Interviewer: This site on an ArsR family transcriptional regulator from Haloarcula mixes acidic side chains, hydrophobic patches and an exposed strand edge. How can an antibody satisfy the polar groups while covering the greasy ones?

The target sequence is: MSEDPQSSEIYALLDDKYARAILTATDTTAKSAKELSDECDASLPTIYRRTERLIDCGLLEEQTKFEEEGHHHSVYKARLRRLTIELENNELKIDIEERPAEKMADRFTNIWGEL

The starting heavy-chain and light-chain variable domains are: VH: EVQLVESGGGLVQPGGSLRLSCAASGFTLSGYQMHWVRQAPGKGLEWVASIISYFGATSYADSVKGRFTISADTSKNTAYLQMNSLRAEDTAVYYCARDDSRIEPDGLIVSIKPIDYWGQGTLVTVSS VL: DIQMTQSPSSLSASVGDRVTITCRASQSIIRYLAWYQQKPGKAPKLLIYSATSLQSGVPSRFSGSRSGTDFTLTISSLQPEDFATYYCQQYRSFLLTFGQGTKVEIK

Predicted starting complex, target first:
Amino acid sequence: MSEDPQSSEIYALLDDKYARAILTATDTTAKSAKELSDECDASLPTIYRRTERLIDCGLLEEQTKFEEEGHHHSVYKARLRRLTIELENNELKIDIEERPAEKMADRFTNIWGEL
Amino acid sequence: EVQLVESGGGLVQPGGSLRLSCAASGFTLSGYQMHWVRQAPGKGLEWVASIISYFGATSYADSVKGRFTISADTSKNTAYLQMNSLRAEDTAVYYCARDDSRIEPDGLIVSIKPIDYWGQGTLVTVSS
Amino acid sequence: DIQMTQSPSSLSASVGDRVTITCRASQSIIRYLAWYQQKPGKAPKLLIYSATSLQSGVPSRFSGSRSGTDFTLTISSLQPEDFATYYCQQYRSFLLTFGQGTKVEIK
Repeated sequence: MSEDPQSSEIYALLDDKYARAILTATDTTAKSAKELSDECDASLPTIYRRTERLIDCGLLEEQTKFEEEGHHHSVYKARLRRLTIELENNELKIDIEERPAEKMADRFTNIWGEL
Repeated sequence: EVQLVESGGGLVQPGGSLRLSCAASGFTLSGYQMHWVRQAPGKGLEWVASIISYFGATSYADSVKGRFTISADTSKNTAYLQMNSLRAEDTAVYYCARDDSRIEPDGLIVSIKPIDYWGQGTLVTVSS
Repeated sequence: DIQMTQSPSSLSASVGDRVTITCRASQSIIRYLAWYQQKPGKAPKLLIYSATSLQSGVPSRFSGSRSGTDFTLTISSLQPEDFATYYCQQYRSFLLTFGQGTKVEIK
């Protein structure tokens, strides 16, 4: 029996202290790589290597934050809500339940409608 | 229901100008990223320009830089493509499109999403 | 700019065949890749986003996969309505780029 390559990567990420720290730090608030570097006491390259892997597995979402004068940078927010591992038919199965997308139209409608 | 309706296409001579409009309904245009994508007859899709009107952020393909200008009038919920110095190779069906890159009102944050809604296109023909 | 190299440019297949279309990015785009279907005279339709995620309302015979910068769209059992041109598109960069397209013809 061999594991699916994506399943193996998910196990590796959940075993990684920086990947777990990034997920917990971005549970409710999107954060930049610099903010994560400071909070996780890790170098920027260390943060980028984990964020890319986490995004690739669907555990983390990358977003763009805009600043004054049109400058922008990436911020990251956890998408993991629940991970279920089942042993069935001589196979470990991983199911990732991601957070539901927020209803952005409802949020924008409420704000814009009140203007 | 999300709808995008392009207009303003037609026949124009080389070196001429044309302005395309994209009337949006079912959503507030300023909350999303808008695109123009073109397709020459019998050819593939080519991205042309994008705008996030809330931030005034625009992007252009190299093939149109300096000749085309994307803009939006949020009071009319309409995006525009001003096309100047038109060439024969600009002949194409021009699609207006939206992605789901919604703007977070609280944090100036835009999600990274694919194009998910397209208009039906408007034909621009550049010919003598 | 990120270039998307799509192959083949066209293919012929019979109803029921497994069809694969490939797309290669010139640099890492993580999983920010979409697949579109376009039928003649119509606007493109989103099939797959985030490299592997099936858009709502798209039949389960369509699937996407990724290996590094190589991406694949698979139709597990080709149906007559799948005659169309297919495009990959990266959205990692604000400078969006499409592959050249693959025309799928029914034999």

Designer: Every structure and outcome here is a computed prediction, untested by experiment. Numbering runs sequentially along each chain, without an antibody scheme. Initially, heavy-chain Leu108 and Val110 in CDR-H3 form backbone hydrogen bonds with target Phe66 and Thr64. CDR-H2 gathers around that phenylalanine, while the light chain meets target Ile55, Asp56 and Glu62.

Interviewer: What happens with heavy-chain Ile103 to Tyr, in CDR-H3?

Designer: It is predicted to impair binding. Isoleucine only grazes target Phe108, and the tyrosine variant has no reliable placement, so the contacts offer no explanation. The starting design remains the incumbent, the best so far.

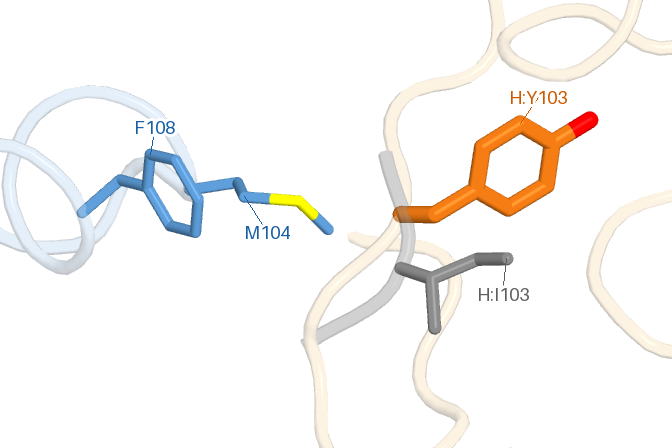
Heavy-chain Ile103 to Tyr, with the old side chain gray, the new one orange, and target Met104 and Phe108 blue. In every panel, a dashed line is a polar contact in that particular model; the text goes by what most predictions agree on, which may be fewer bonds.

Interviewer: And heavy-chain Ile52 to Leu, in CDR-H2?

Designer: The replacement is predicted to be tolerated, without a clear gain. Both isomers rest against target Phe66, suggesting that either branching pattern serves. Isoleucine stays.

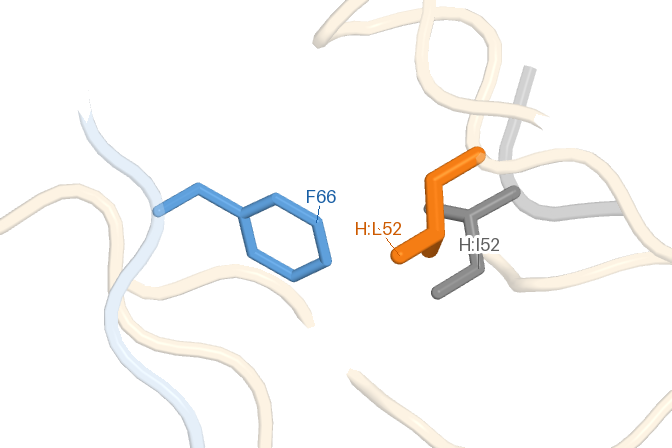
Heavy-chain Ile52 to Leu, with target Phe66.

Interviewer: What about heavy-chain Ile109 to Ala, in CDR-H3?

Designer: Predicted affinity rises sharply, and this becomes the incumbent. Isoleucine contacts target Gln63, Lys65 and Val75, whereas alanine keeps only Lys65. Heavy-chain Arg102 now reaches target Lys103, and heavy-chain Glu104 meets target Gln63, though near the like-charged target Glu61. Heavy-chain Leu108 loses its packing against target Phe66. Perhaps removing a bulky hydrocarbon from largely polar surroundings lets the loop settle better.

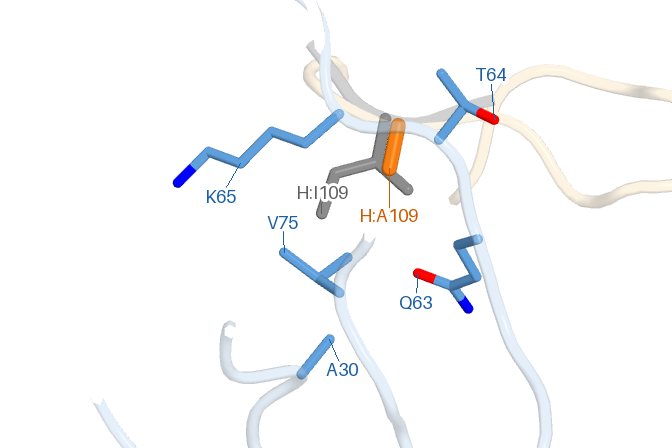
Heavy-chain Ile109 to Ala, with target Gln63, Lys65 and Val75.

Interviewer: How does a trial combining heavy-chain Tyr32 to Asn, Tyr54 to Phe and Arg102 to Lys with light-chain Arg31 to Trp fare?

Designer: It comes out behind in the prediction and is dropped. Heavy-chain positions 32 and 102 lose target Ala105 and Lys103 respectively, and the ring at 54 moves from target Phe108 to Trp112. Light-chain Trp31 hydrogen-bonds to target Asp56, replacing arginine's bond to the backbone of target Ile55. No single replacement can be blamed.

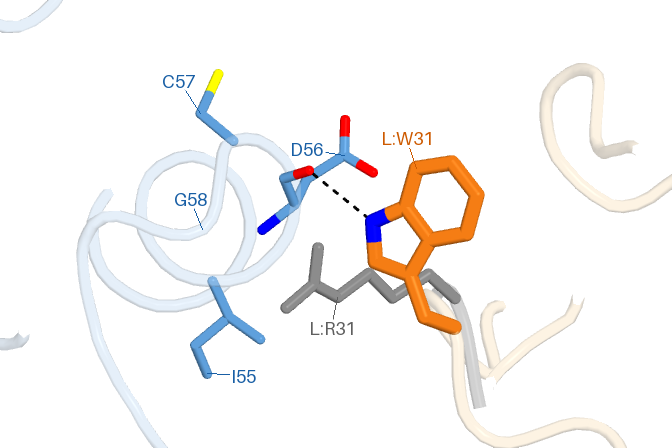
Light-chain Arg31 to Trp, with target Ile55 and Asp56.

Interviewer: And heavy-chain Tyr54 to Lys, Ile103 to Ser and Gly107 to Ile, with light-chain Ile30 to Val?

Designer: Predicted affinity falls, so the incumbent stands. Heavy-chain Lys54 loses target Phe108. In the incumbent, heavy-chain Ile103 has packing and a backbone hydrogen bond with target Met104, and serine keeps neither. Heavy-chain Ile107 makes only glancing contacts, while light-chain Val30 retains target Ile55 but loses Glu52. Thinner packing overall may explain the result.

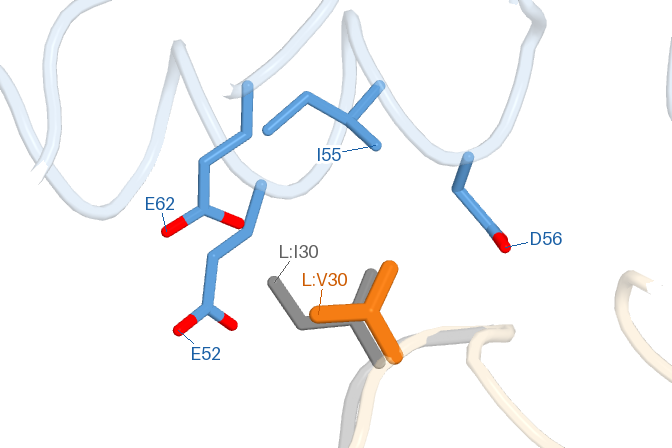
Light-chain Ile30 to Val, with target Glu52 and Ile55.

Interviewer: What of heavy-chain Ile52 to Val, Phe55 to Tyr, Leu108 to Phe and Val110 to Tyr?

Designer: The set is predicted to be damaging and is not kept. Heavy-chain Val52 and Tyr55 still meet target Phe66, but the antibody shifts. Heavy-chain Phe108 lies against target Lys65 and Val75, and heavy-chain Tyr110 against target Gln63 and Glu102. Both lose their backbone hydrogen bonds to the target strand, a plausible cost that this trial cannot isolate.

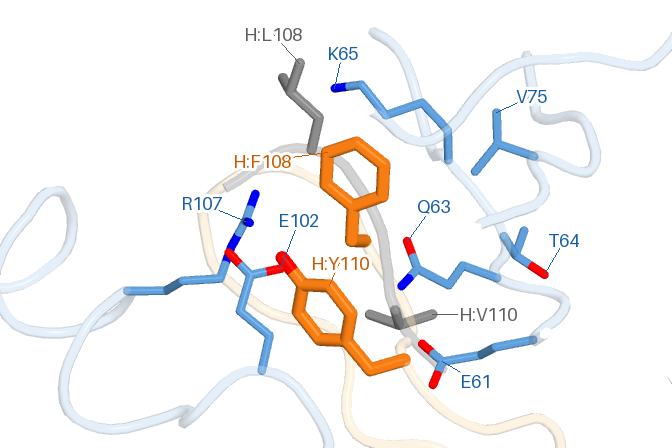
Heavy-chain Val110 to Tyr and Leu108 to Phe, with target Gln63, Lys65, Val75 and Glu102.

Interviewer: What does heavy-chain Ile103 to Tyr do in the current incumbent?

Designer: It again brings a predicted loss, so isoleucine stays. Tyrosine touches target Met104 but lacks isoleucine's backbone hydrogen bond to it. Heavy-chain Leu108 and Ile112 also lose target Lys65 and Gln63 respectively, so the larger ring may disturb the loop.

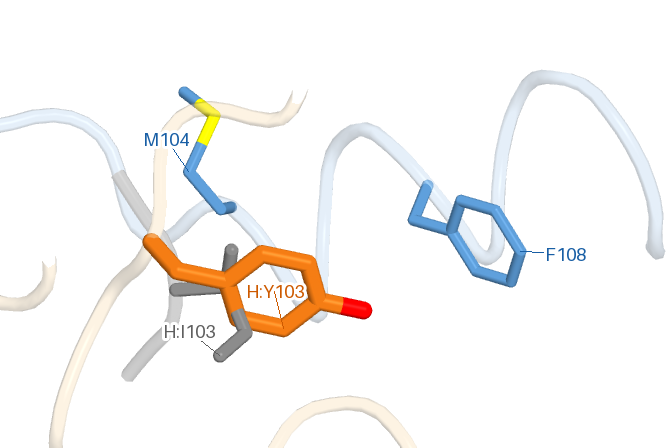
Heavy-chain Ile103 to Tyr, with target Met104 and Phe108.

Interviewer: And heavy-chain Phe55 to Asn, in CDR-H2?

Designer: That is predicted to impair binding and is set aside. Phenylalanine sits against target Phe66, which asparagine scarcely reaches. A small polar amide is probably a poor cover for that ring.

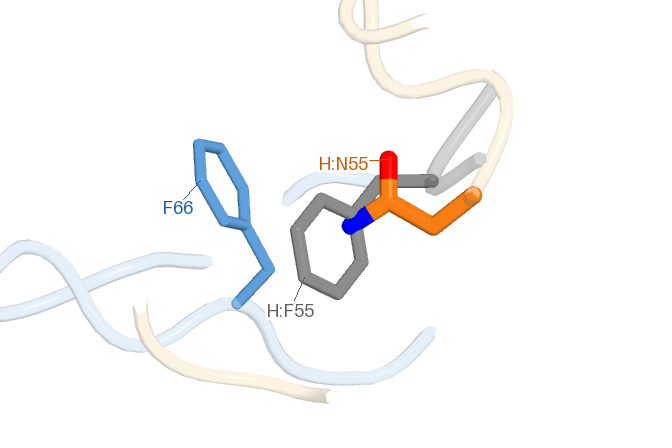
Heavy-chain Phe55 to Asn, with target Phe66.

Interviewer: How about heavy-chain Ser111 to Asp, in CDR-H3?

Designer: Predicted affinity drops, and serine stays. Serine merely brushes target Glu61 and Gln63. Aspartate hydrogen-bonds to the glutamine but brings negative charge beside the glutamate, and repulsion may outweigh the new bond.

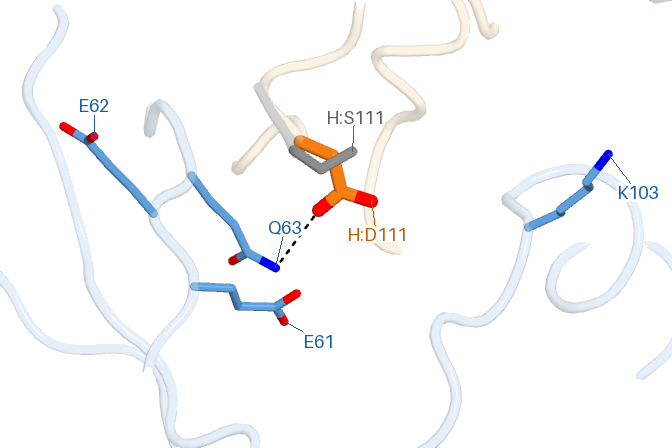
Heavy-chain Ser111 to Asp, with target Glu61 and Gln63.

Interviewer: What follows from heavy-chain Thr28 to Val, Gly31 to Ser, Arg102 to Gln and Ala109 to Asn?

Designer: They come out about level in the prediction, leaving the incumbent in place. Heavy-chain position 28 stays peripheral, while Ser31 and Gln102 of that chain reach target Ala105. The glutamine keeps target Lys103 without arginine's like charge. Heavy-chain Asn109 retains target Lys65 and adds a hydrogen bond to target Gln63. Lost packing elsewhere, on target Lys65 and Asp56, may offset these additions.

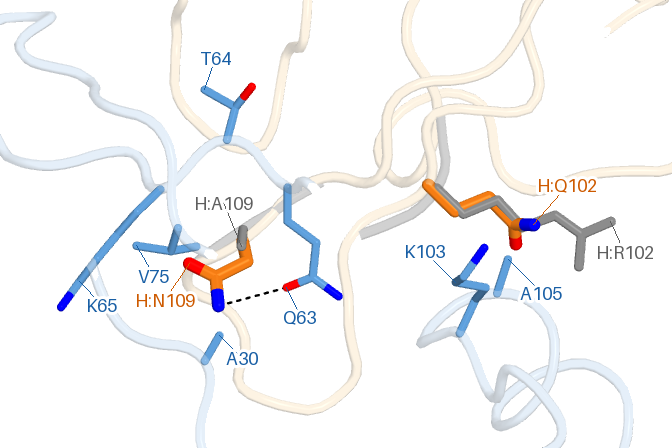
Heavy-chain Ala109 to Asn and Arg102 to Gln, with target Gln63, Lys65, Lys103 and Ala105.

Interviewer: And heavy-chain Phe55 to Ala?

Designer: This replacement is predicted to be damaging and is discarded. Alanine still contacts target Phe66, but a methyl group presumably covers less of it. Together with the asparagine result, that suggests a large hydrophobic face matters here.

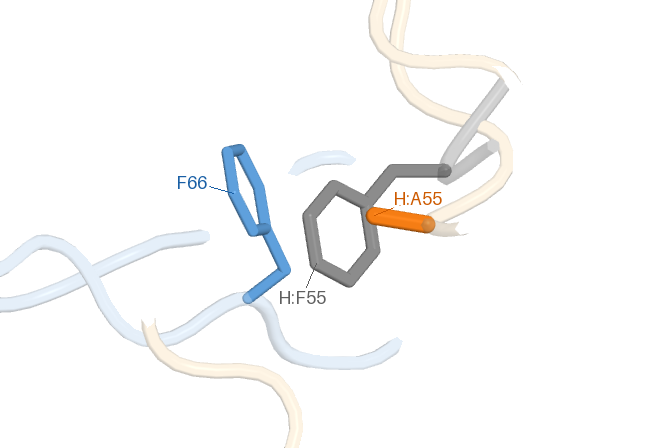
Heavy-chain Phe55 to Ala, with target Phe66.

Interviewer: What about light-chain Arg31 to Ile, in CDR-L1?

Designer: It is predicted to improve binding and joins the incumbent. Arginine hydrogen-bonds to the backbone of target Ile55 and leans on target Asp56. Isoleucine gives up the bond and nestles against both residues. Compact hydrophobic packing may suit this helix better than a flexible, charged side chain does.

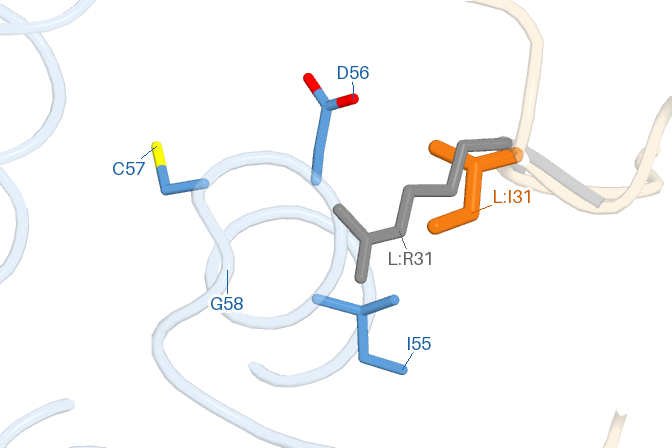
Light-chain Arg31 to Ile, with target Ile55 and Asp56.

Interviewer: How do heavy-chain Tyr54 to Ile, Phe55 to Val and Pro105 to Met fare with light-chain Arg92 to Asn?

Designer: Predicted affinity falls steeply, and none is kept. Heavy-chain Ile54 and Val55 retain target Phe108 and Phe66 respectively, but heavy-chain Met105 loses proline's contact with target Glu102. Light-chain Asn92 forfeits the salt bridge to target Glu62, and the antibody repositions. Losing that bridge and the aromatic rings could all contribute.

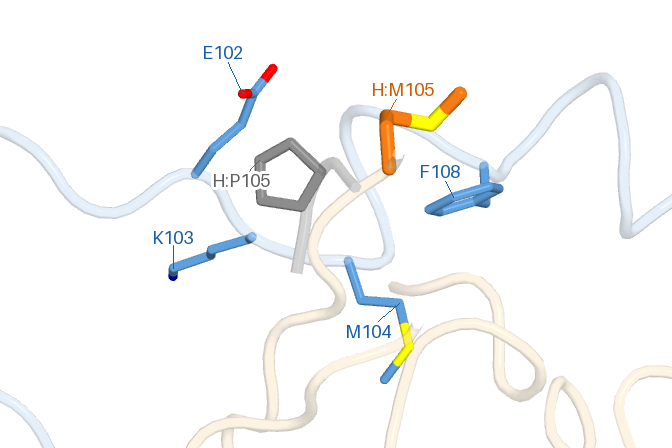
Heavy-chain Pro105 to Met, with target Glu102 and Phe108.

Interviewer: And heavy-chain Tyr32 to Ser, Gly107 to Asn and Ile112 to Lys, with light-chain Phe94 to Pro?

Designer: Together they give a predicted gain and become the incumbent. Heavy-chain Lys112 keeps isoleucine's contacts with target Glu62 and Gln63, adding a salt bridge to the former and a hydrogen bond to target Thr64. Light-chain Pro94 retains target His72 but releases Thr64 and Phe66. Heavy-chain positions 32 and 107 make little or no contact before or after. The binding geometry shifts, and heavy-chain Arg102 leaves the like-charged target Lys103 to pair with target Glu61. Better charge matching is a plausible reason, though the credit belongs to the whole set.

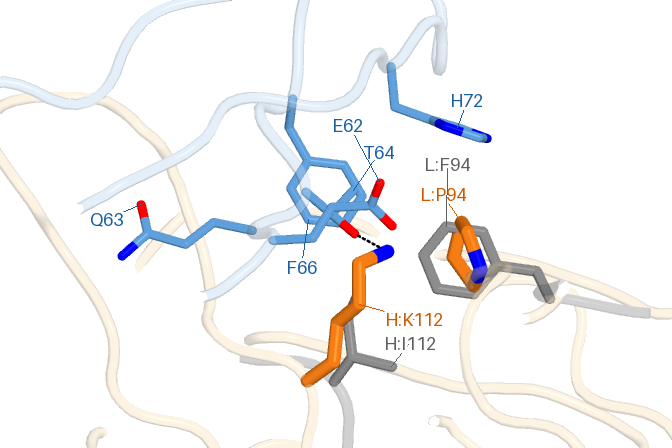
Heavy-chain Ile112 to Lys and light-chain Phe94 to Pro, with target Glu62, Gln63, Thr64, Phe66 and His72.

Interviewer: Which design is best overall?

Designer: This incumbent, which is far ahead of the start in the prediction and has a confidently modelled interface. It carries heavy-chain Ser32, Asn107, Ala109 and Lys112, with light-chain Ile31 and Pro94.

Its sequences are: VH: EVQLVESGGGLVQPGGSLRLSCAASGFTLSGSQMHWVRQAPGKGLEWVASIISYFGATSYADSVKGRFTISADTSKNTAYLQMNSLRAEDTAVYYCARDDSRIEPDNLAVSKKPIDYWGQGTLVTVSS VL: DIQMTQSPSSLSASVGDRVTITCRASQSIIIYLAWYQQKPGKAPKLLIYSATSLQSGVPSRFSGSRSGTDFTLTISSLQPEDFATYYCQQYRSPLLTFGQGTKVEIK

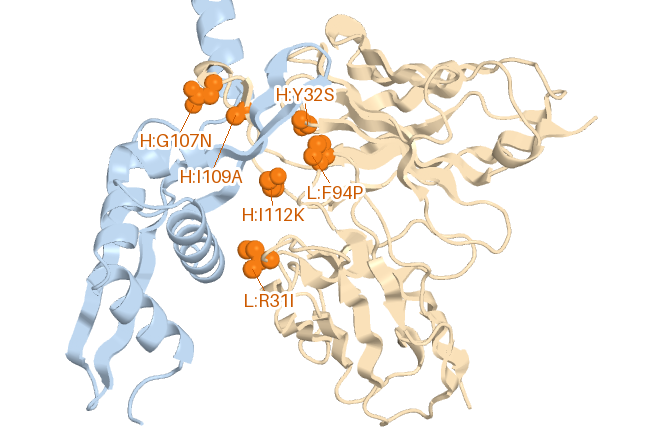
The final complex, with the target pale blue, the binder pale orange, and side chains that differ from the start as orange spheres.

Interviewer: So what does this target want from a binder?

Designer: The predictions favor backbone pairing of heavy-chain Leu108 and Val110 with target Phe66 and Thr64, with a small residue between them at heavy-chain 109. They favor hydrophobic cover too: an aromatic ring at heavy-chain 55 and an aliphatic side chain at 52 for target Phe66, heavy-chain Ile103 for target Met104, and light-chain Ile31 for target Ile55.

In the best model, the target's acids have positive partners: heavy-chain Arg102 for Glu61, heavy-chain Lys112 and light-chain Arg92 for Glu62, and light-chain Arg66 for Asp56, although no trial isolates these pairs.

On the heavy chain, the predictions argue against aspartate at 111, tyrosine at 103, isoleucine at 109 and small side chains at 55. Less certainly, they disfavor bulky rings at 108 and 110, where the strand pairing is at stake.